Student: The target is the DUF5655 domain-containing protein from Spirochaetia: MDIQTFFASFPESYKIYLVVNEVIDALGPSVVQITTSQIRYTASHHFAYLWIPGRYQKGRVAPLVLSIPLPYVDATVEWKEVVEVSPKVFMHHKELWTSSDLDHRLVHILRSSYAQ

The starting antibody Fv, numbered sequentially along each chain, is: VH: DVQLQESGPSLVKPSQTLSLTCSVTGDSSNIPRWSWIRKFPGNRLEYMGYVIADHLPFYNPSLKSRISITRDTSKNQYYLDLNSVTTEDTATYYCANGSLVYWGQGTLVTVSA VL: DIVLTQSPATLSVTPGNSVSLSCRASQSVSIALHWYQQKSHESPRLLIKYASELESGIPSRFRGRGRGTRFRLSINSVETEDFGMYFCQQRFSLEYTFGGGTKLEIK

Modelled complex:
Amino acid sequence: MDIQTFFASFPESYKIYLVVNEVIDALGPSVVQITTSQIRYTASHHFAYLWIPGRYQKGRVAPLVLSIPLPYVDATVEWKEVVEVSPKVFMHHKELWTSSDLDHRLVHILRSSYAQ
Amino acid sequence: DVQLQESGPSLVKPSQTLSLTCSVTGDSSNIPRWSWIRKFPGNRLEYMGYVIADHLPFYNPSLKSRISITRDTSKNQYYLDLNSVTTEDTATYYCANGSLVYWGQGTLVTVSA
Amino acid sequence: DIVLTQSPATLSVTPGNSVSLSCRASQSVSIALHWYQQKSHESPRLLIKYASELESGIPSRFRGRGRGTRFRLSINSVETEDFGMYFCQQRFSLEYTFGGGTKLEIK
Repeated sequence: MDIQTFFASFPESYKIYLVVNEVIDALGPSVVQITTSQIRYTASHHFAYLWIPGRYQKGRVAPLVLSIPLPYVDATVEWKEVVEVSPKVFMHHKELWTSSDLDHRLVHILRSSYAQ
Repeated sequence: DVQLQESGPSLVKPSQTLSLTCSVTGDSSNIPRWSWIRKFPGNRLEYMGYVIADHLPFYNPSLKSRISITRDTSKNQYYLDLNSVTTEDTATYYCANGSLVYWGQGTLVTVSA
Repeated sequence: DIVLTQSPATLSVTPGNSVSLSCRASQSVSIALHWYQQKSHESPRLLIKYASELESGIPSRFRGRGRGTRFRLSINSVETEDFGMYFCQQRFSLEYTFGGGTKLEIK
């Protein structure tokens, strides 16, 4: 599956994705894998995920969610949800309603995950 | 395709602020990162910094106290401000996109008393 | 700062011969090393991204290789249009840096 197909029915999600993708590209080299449900970014480990809530839910939902695995629970960002998905792996979910929701704090967390 | 054009003064006095504009034409809706690069006499290239969207700048630490890069998406323009210039800031200044595939033609700026 | 040292500074070659340009990084940059060409009075042109990936529209006579601290750009059978400056650039650190360049000139 390619990027165009993933976002075909979600133009507002695509606009936010472009900014997130550039921030992730600025971190350094990574491999992108796209499934029907998500975009996964991998370097030394899987460090970021993007997915579209509107694909599964109706009504007013965020255009895009950025999910970041960390070996600890971060308290510096206001997360939608933090879930321990396996021992010592905490998935941090951030709703992105606009590209402005990707701020310097969130970029710092992305960099921390990339560097793990 | 996308075209970039630098504009601004070609001569600036020491201690002044160098201000340049990059005007973008063509379809730039899919290009969220914009960069400034300069080439000194003697062919040395320096990456000055970028802005992503209109709110996520990064600056080369050697310039961090003097540089500002901003973007006005409504005008398809982005800007370089470099404060307190010296003759060592004489260079050809380029704007470019984040992947450094699209470049402006460059503009020579001379810093001279 | 990650310093990129390019060698040689100048390389004279007869068209039709092959050449190899070196870029050495002061610390590992993994594969985040890119190559640019700049001809007189032109803007830089991306040739190779991520050490070995040929940019769209670049002739296959250009090839990149390397990982870590040692990288090479090869030009198989140099053509007259290939003369000019060649720069390596790393994007591993947040402080992107360029090498000092290699001038490729006619012998």

Tutor: All structures and binding effects here are computed predictions, with no experimental measurements behind them.

Student: With H: and L: marking the binder's heavy and light chains, and target residues unprefixed, what do H:H55W and L:E53T do together?

Tutor: They give a large predicted loss. H:H55, in CDR-H2, rests against S100 and hydrogen-bonds to the backbone of L102, while L:E53, in CDR-L2, has no lasting contact. The candidate has no reliable pose. Bulky tryptophan may not fit the histidine's site, but neither edit is isolated.

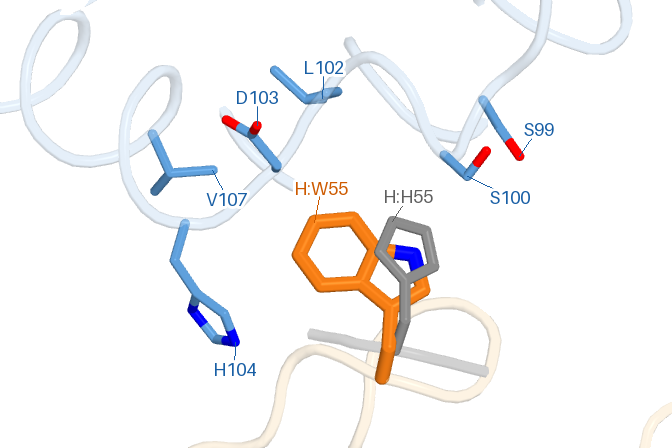
H:H55W is shown near S100, L102 and H104, with the old side chain gray, the new one orange and target residues blue. Dashes in these pictures mark polar contacts in a single prediction; a bond that most other predictions lack is treated as absent in the text.

Student: What about L:I31Y with L:L94F?

Tutor: The modelled interaction gets weaker. L:I31, in CDR-L1, grazes P29, and L:L94, in CDR-L3, lies against R111. Neither aromatic replacement holds a contact, so the added bulk seems to offer nothing here.

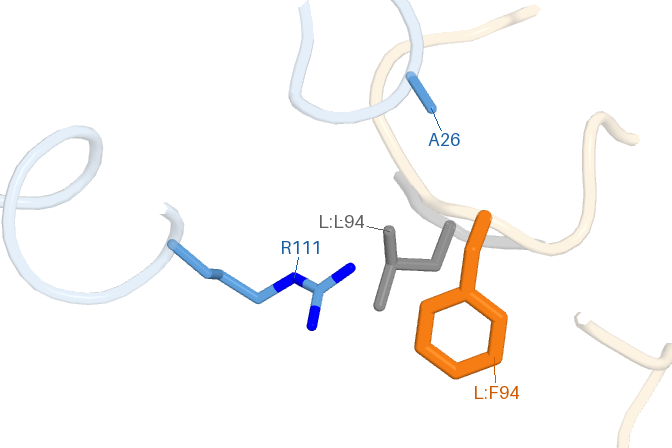
L:L94F is shown with A26 and R111.

Student: How does L:A32G fare?

Tutor: Predicted binding is essentially unchanged. This CDR-L1 alanine sits against P29, which glycine only brushes. Its methyl group apparently contributes little, and the edit is not kept.

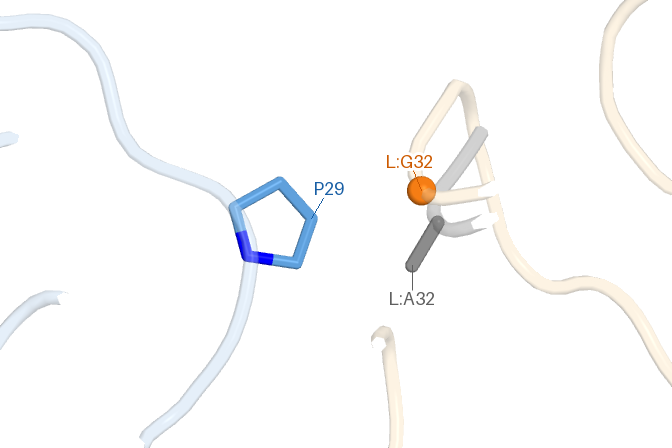
L:A32G is shown beside P29.

Student: And L:I31Q with L:Y50N?

Tutor: The pair is computed to be about neutral. L:Y50, in CDR-L2, hydrogen-bonds to D25 and leans on P29. The shorter asparagine does neither, and glutamine gives up the faint touch of L:I31 on P29. These contacts look dispensable, hydrogen bond included.

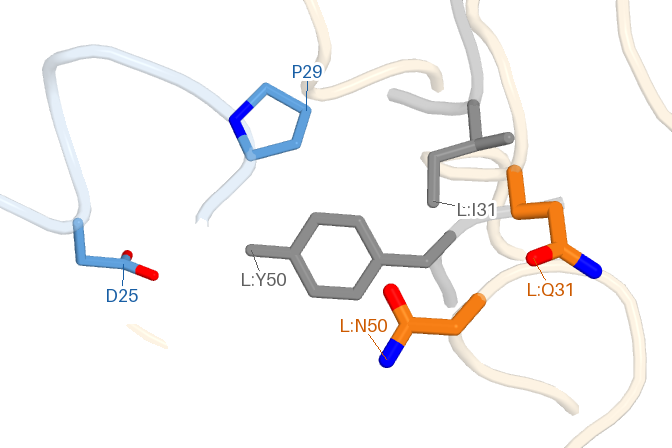
L:Y50N and L:I31Q are shown with D25 and P29.

Student: What happens with H:N30R and H:Y50I?

Tutor: They are predicted to impair binding severely. H:N30, in CDR-H1, lies against L18 on a target helix, and H:Y50, in CDR-H2, just reaches A26. The candidate cannot be placed with confidence, so it is unclear whether the long arginine, the lost ring or both are responsible.

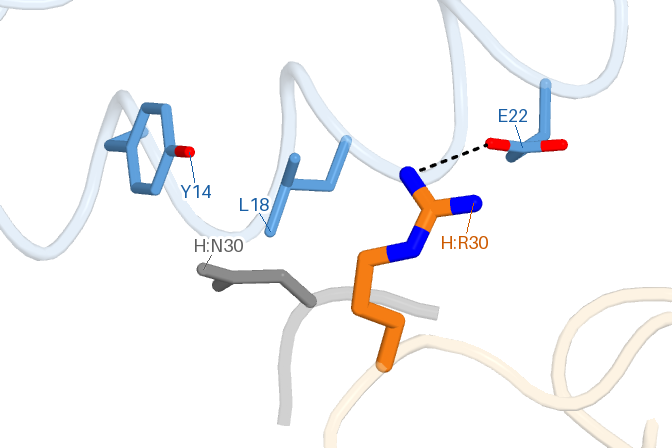
H:N30R is shown with Y14, L18 and E22.

Student: What does L:F92Y do?

Tutor: The modelled interaction stays about level. Either ring at this CDR-L3 position only skims L27, and the added hydroxyl finds no partner. The starting sequence remains the working design.

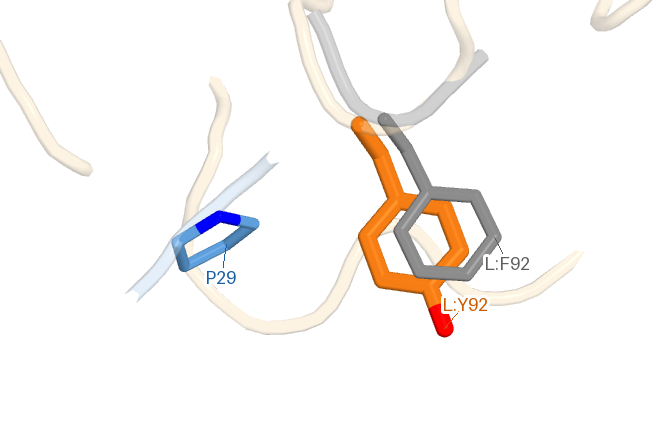
L:F92Y is shown with P29.

Student: How about H:I52F with H:A53S?

Tutor: That candidate is computed to be highly unfavorable. In CDR-H2, H:I52 fits against E22 and V23, and H:A53 against V19. No dependable pose remains after the edits. A ring may crowd this helix face, and a hydroxyl may suit the valine poorly, but their effects cannot be separated.

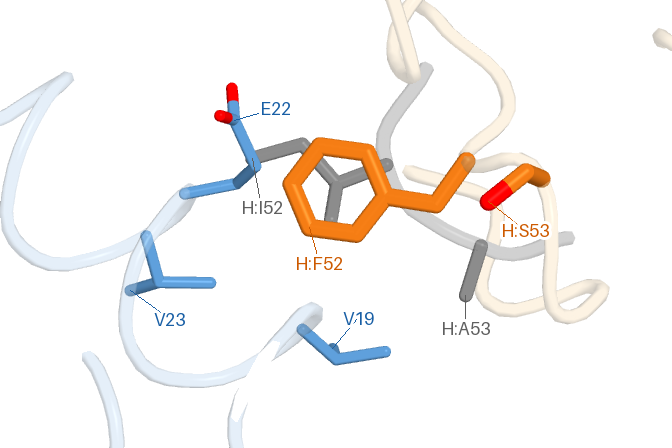
H:I52F and H:A53S are shown with V19, E22 and V23.

Student: And H:S99K?

Tutor: There is no real predicted change. The CDR-H3 serine has no stable contact, whereas lysine forms a salt bridge with D25. Meanwhile L:Y50 loses its hydrogen bond to that aspartate, so one partner may simply replace another. The edit is left behind.

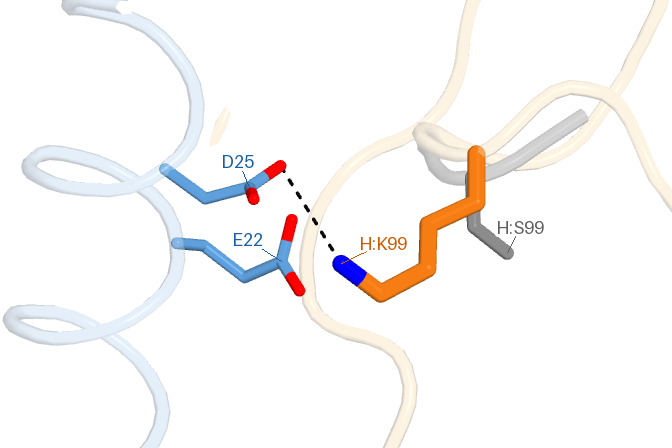
H:S99K is shown with E22 and D25.

Student: What if L:F92Y comes with L:L94A?

Tutor: This is a predicted gain, and the candidate becomes the working design. L:Y92 now settles against P29, a common pairing of aromatic and proline rings, while L:A94 gives up the R111 contact. Elsewhere, H:H55 adds a backbone hydrogen bond to H104. Since L:F92Y alone is neutral, the smaller residue at L:94 seems to matter in this setting, perhaps by letting the binder shift.

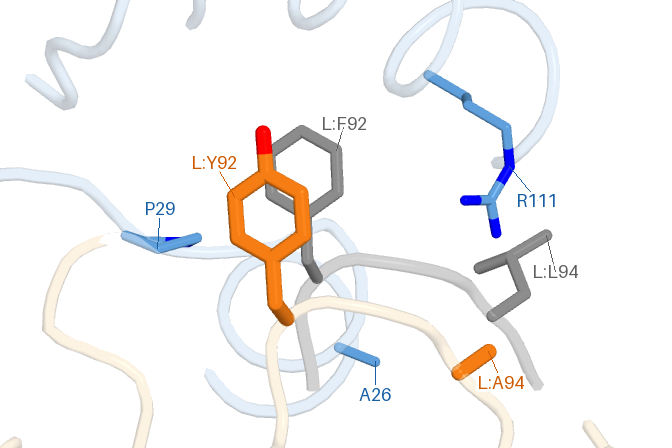
L:F92Y and L:L94A are shown with A26, P29 and R111.

Student: What comes of H:P57K with L:E95P?

Tutor: The modelled interaction gets stronger, and both edits join the working design. Lysine at H:57, in CDR-H2, only grazes H104, as proline does, and neither residue at L:95, in CDR-L3, holds a target contact. Neighboring H:L56 regains packing against L102 that it also has in the starting design. The edited residues' own contacts do not explain the gain. Altered loop shape or a more positive charge near an acidic surface might.

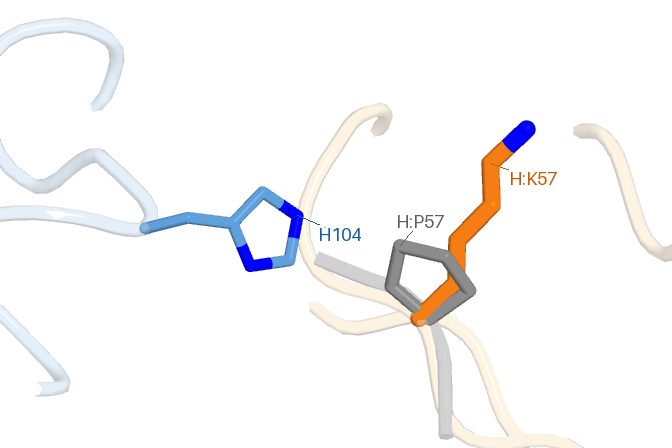
H:P57K is shown beside H104.

Student: What does H:I52T do alone?

Tutor: It brings a large predicted loss, with no trustworthy pose. Threonine keeps isoleucine's branching but is smaller and polar. This suggests that V23 and the aliphatic stretch of E22 need a well-fitting nonpolar partner.

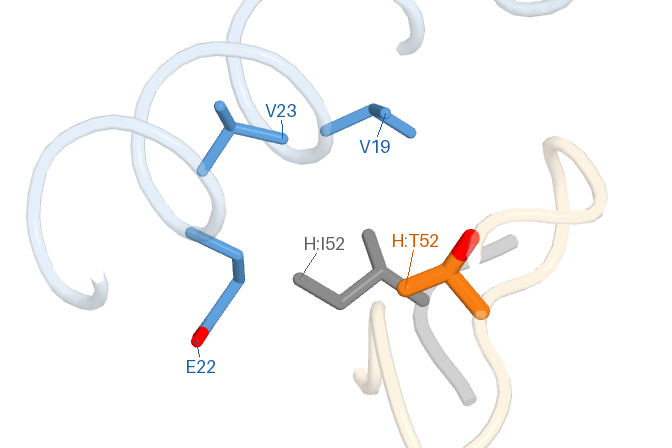
H:I52T is laid onto the earlier design's pose, with V19, E22 and V23.

Student: And L:A94L, which restores the starting residue?

Tutor: It is predicted to improve binding and enters the working design. Where alanine has no steady contact, leucine now lightly touches A26 instead of its original partner R111, and H:Y50 closes onto A26 too. Better nonpolar cover of that alanine may explain the gain. The preference at L:94 thus appears to depend on context, possibly on the new proline next door.

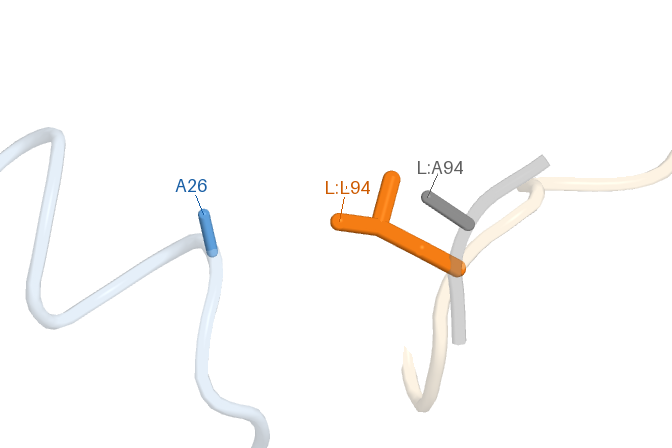
L:A94L is shown beside A26.

Student: How do H:K57R and L:R91Q fare?

Tutor: They are computed to be unfavorable. Arginine at H:57 brushes H104 just as lysine does. L:R91, in CDR-L3, forms a salt bridge with D25, and neutral glutamine loses that contact. The missing charge pair is the likelier cause, though the edits come together.

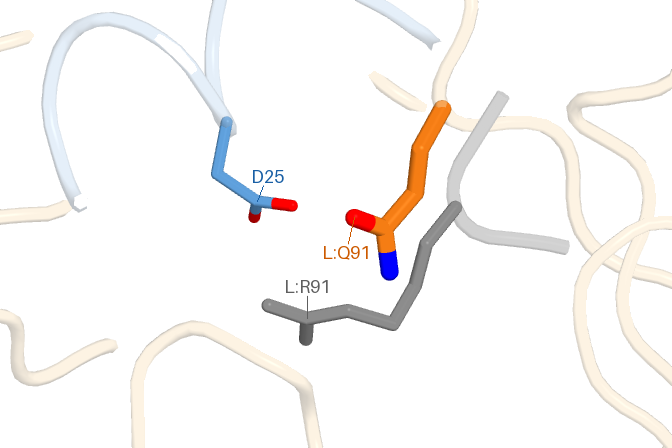
L:R91Q is shown with D25.

Student: What about H:P32L?

Tutor: The modelled interaction gets much weaker. This CDR-H1 proline nestles against L18, V19 and E22, and leucine keeps only L18 and V19. Other contacts rearrange: H:R33 meets A26, L:Y96 hydrogen-bonds to the A26 backbone, and L:Y50 takes over from L:Y92 at P29. Proline's compact, rigid ring may set a fit that these new contacts cannot replace.

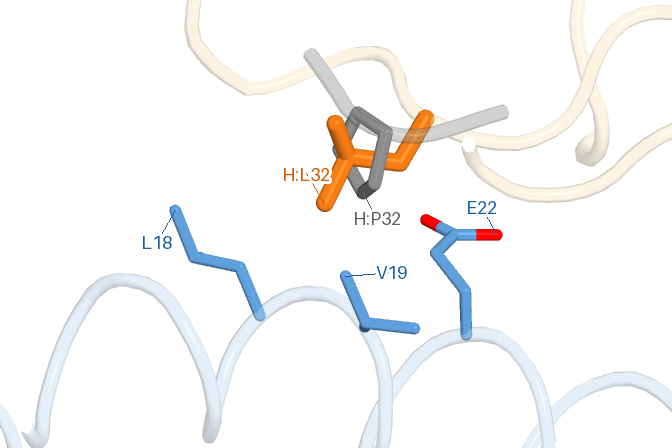
H:P32L is shown with L18, V19 and E22.

Student: And H:I52L with L:Y96W?

Tutor: A large predicted loss follows, and the pose becomes uncertain. Leucine matches isoleucine in size but branches differently, which may spoil the fit against E22 and V23. L:Y96, in CDR-L3, only skims D25 and A26, where tryptophan could be too large. Either edit could be responsible.

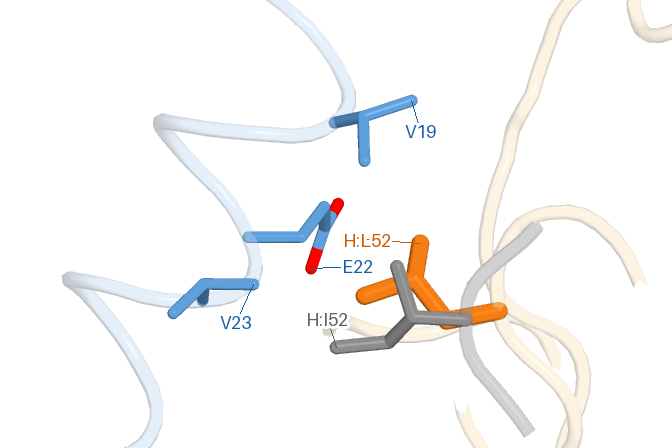
H:I52L is shown with V19, E22 and V23.

Student: What is the effect of H:R33E with H:Y50D?

Tutor: They are predicted to impair binding greatly. H:R33, in CDR-H1, lies along E22 and forms salt bridges with both E22 and D25, while H:Y50 covers A26. No convincing pose emerges for the candidate. Two new carboxylates probably repel this acidic helix, though their individual shares are unknown.

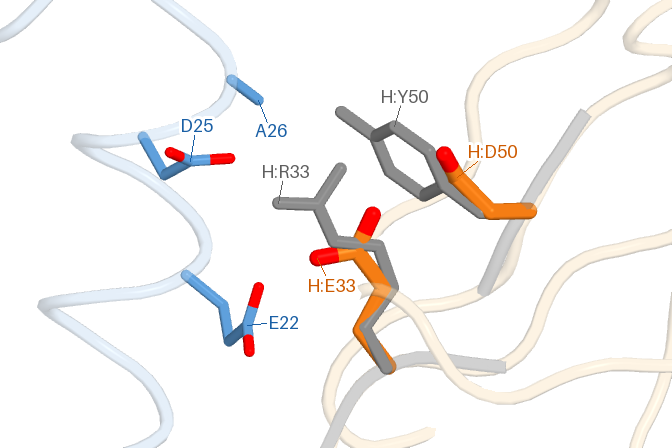
H:R33E and H:Y50D are laid onto the earlier design's pose, with E22, D25 and A26.

Student: How does H:L56S turn out?

Tutor: It is computed to be strongly unfavorable. This CDR-H2 leucine tucks among L102, D103, H104 and V107, where a target loop meets a helix. With serine, the binder has no reliable placement, probably because a small polar side chain cannot fill that space.

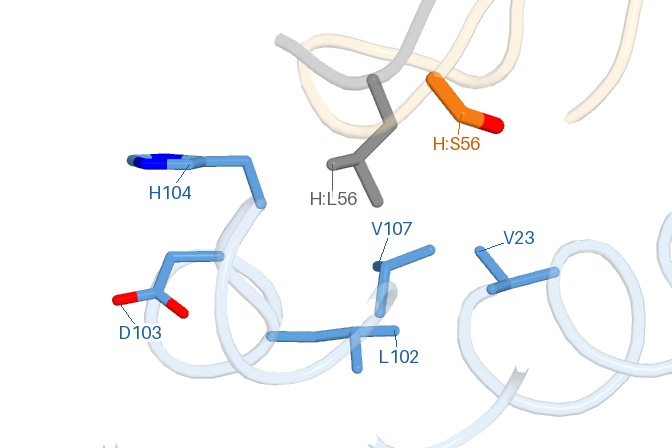
H:L56S is shown with V23, L102, D103, H104 and V107.

Student: Which design comes out best overall?

Tutor: The working design carrying H:P57K, L:F92Y and L:E95P, with L:L94 restored, shows a large predicted gain over the start and has a confidently modelled interface. Its sequence is: VH: DVQLQESGPSLVKPSQTLSLTCSVTGDSSNIPRWSWIRKFPGNRLEYMGYVIADHLKFYNPSLKSRISITRDTSKNQYYLDLNSVTTEDTATYYCANGSLVYWGQGTLVTVSA VL: DIVLTQSPATLSVTPGNSVSLSCRASQSVSIALHWYQQKSHESPRLLIKYASELESGIPSRFRGRGRGTRFRLSINSVETEDFGMYFCQQRYSLPYTFGGGTKLEIK

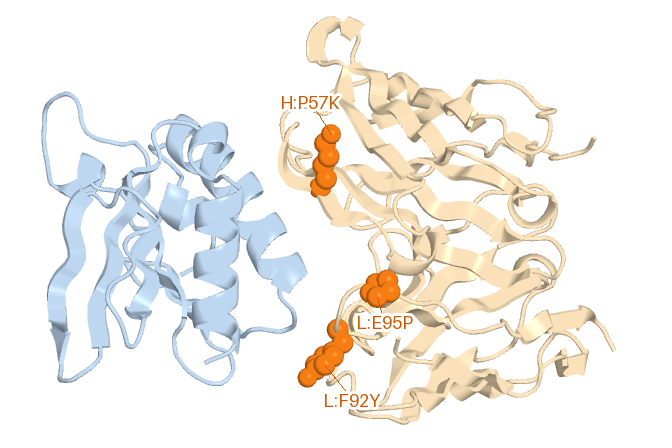
The whole final complex is shown with the target pale blue, the binder pale orange and side chains that differ from the start as orange spheres.

Student: What does this target want from a binder?

Tutor: The predictions favor closely fitted nonpolar side chains from the heavy chain: H:P32 against L18, V19 and E22, H:I52 against E22 and V23, and H:L56 among L102, D103, H104 and V107. A single edit at each gives a large predicted loss, making these the best-supported anchors.

They also favor positive charge facing the acidic helix, with H:R33 bridging E22 and D25 and L:R91 pairing with D25. H:H55 supplies hydrogen bonds at L102 and H104, H:N30 rests on L18, and the rings of H:Y50 and L:Y92 cover A26 and P29. Support for these comes from paired edits, so it is less certain. Lysine at H:57 and proline at L:95 are favored together despite little direct contact, and alongside them leucine is preferred to alanine at L:94.

The predictions argue against small polar residues at H:52 or H:56, leucine at H:32, acidic residues facing E22 and D25, and probably larger rings at H:52 or H:55. They also give no reason to value a new contact in itself, since an added salt bridge or hydrogen bond can come at the cost of an existing fit.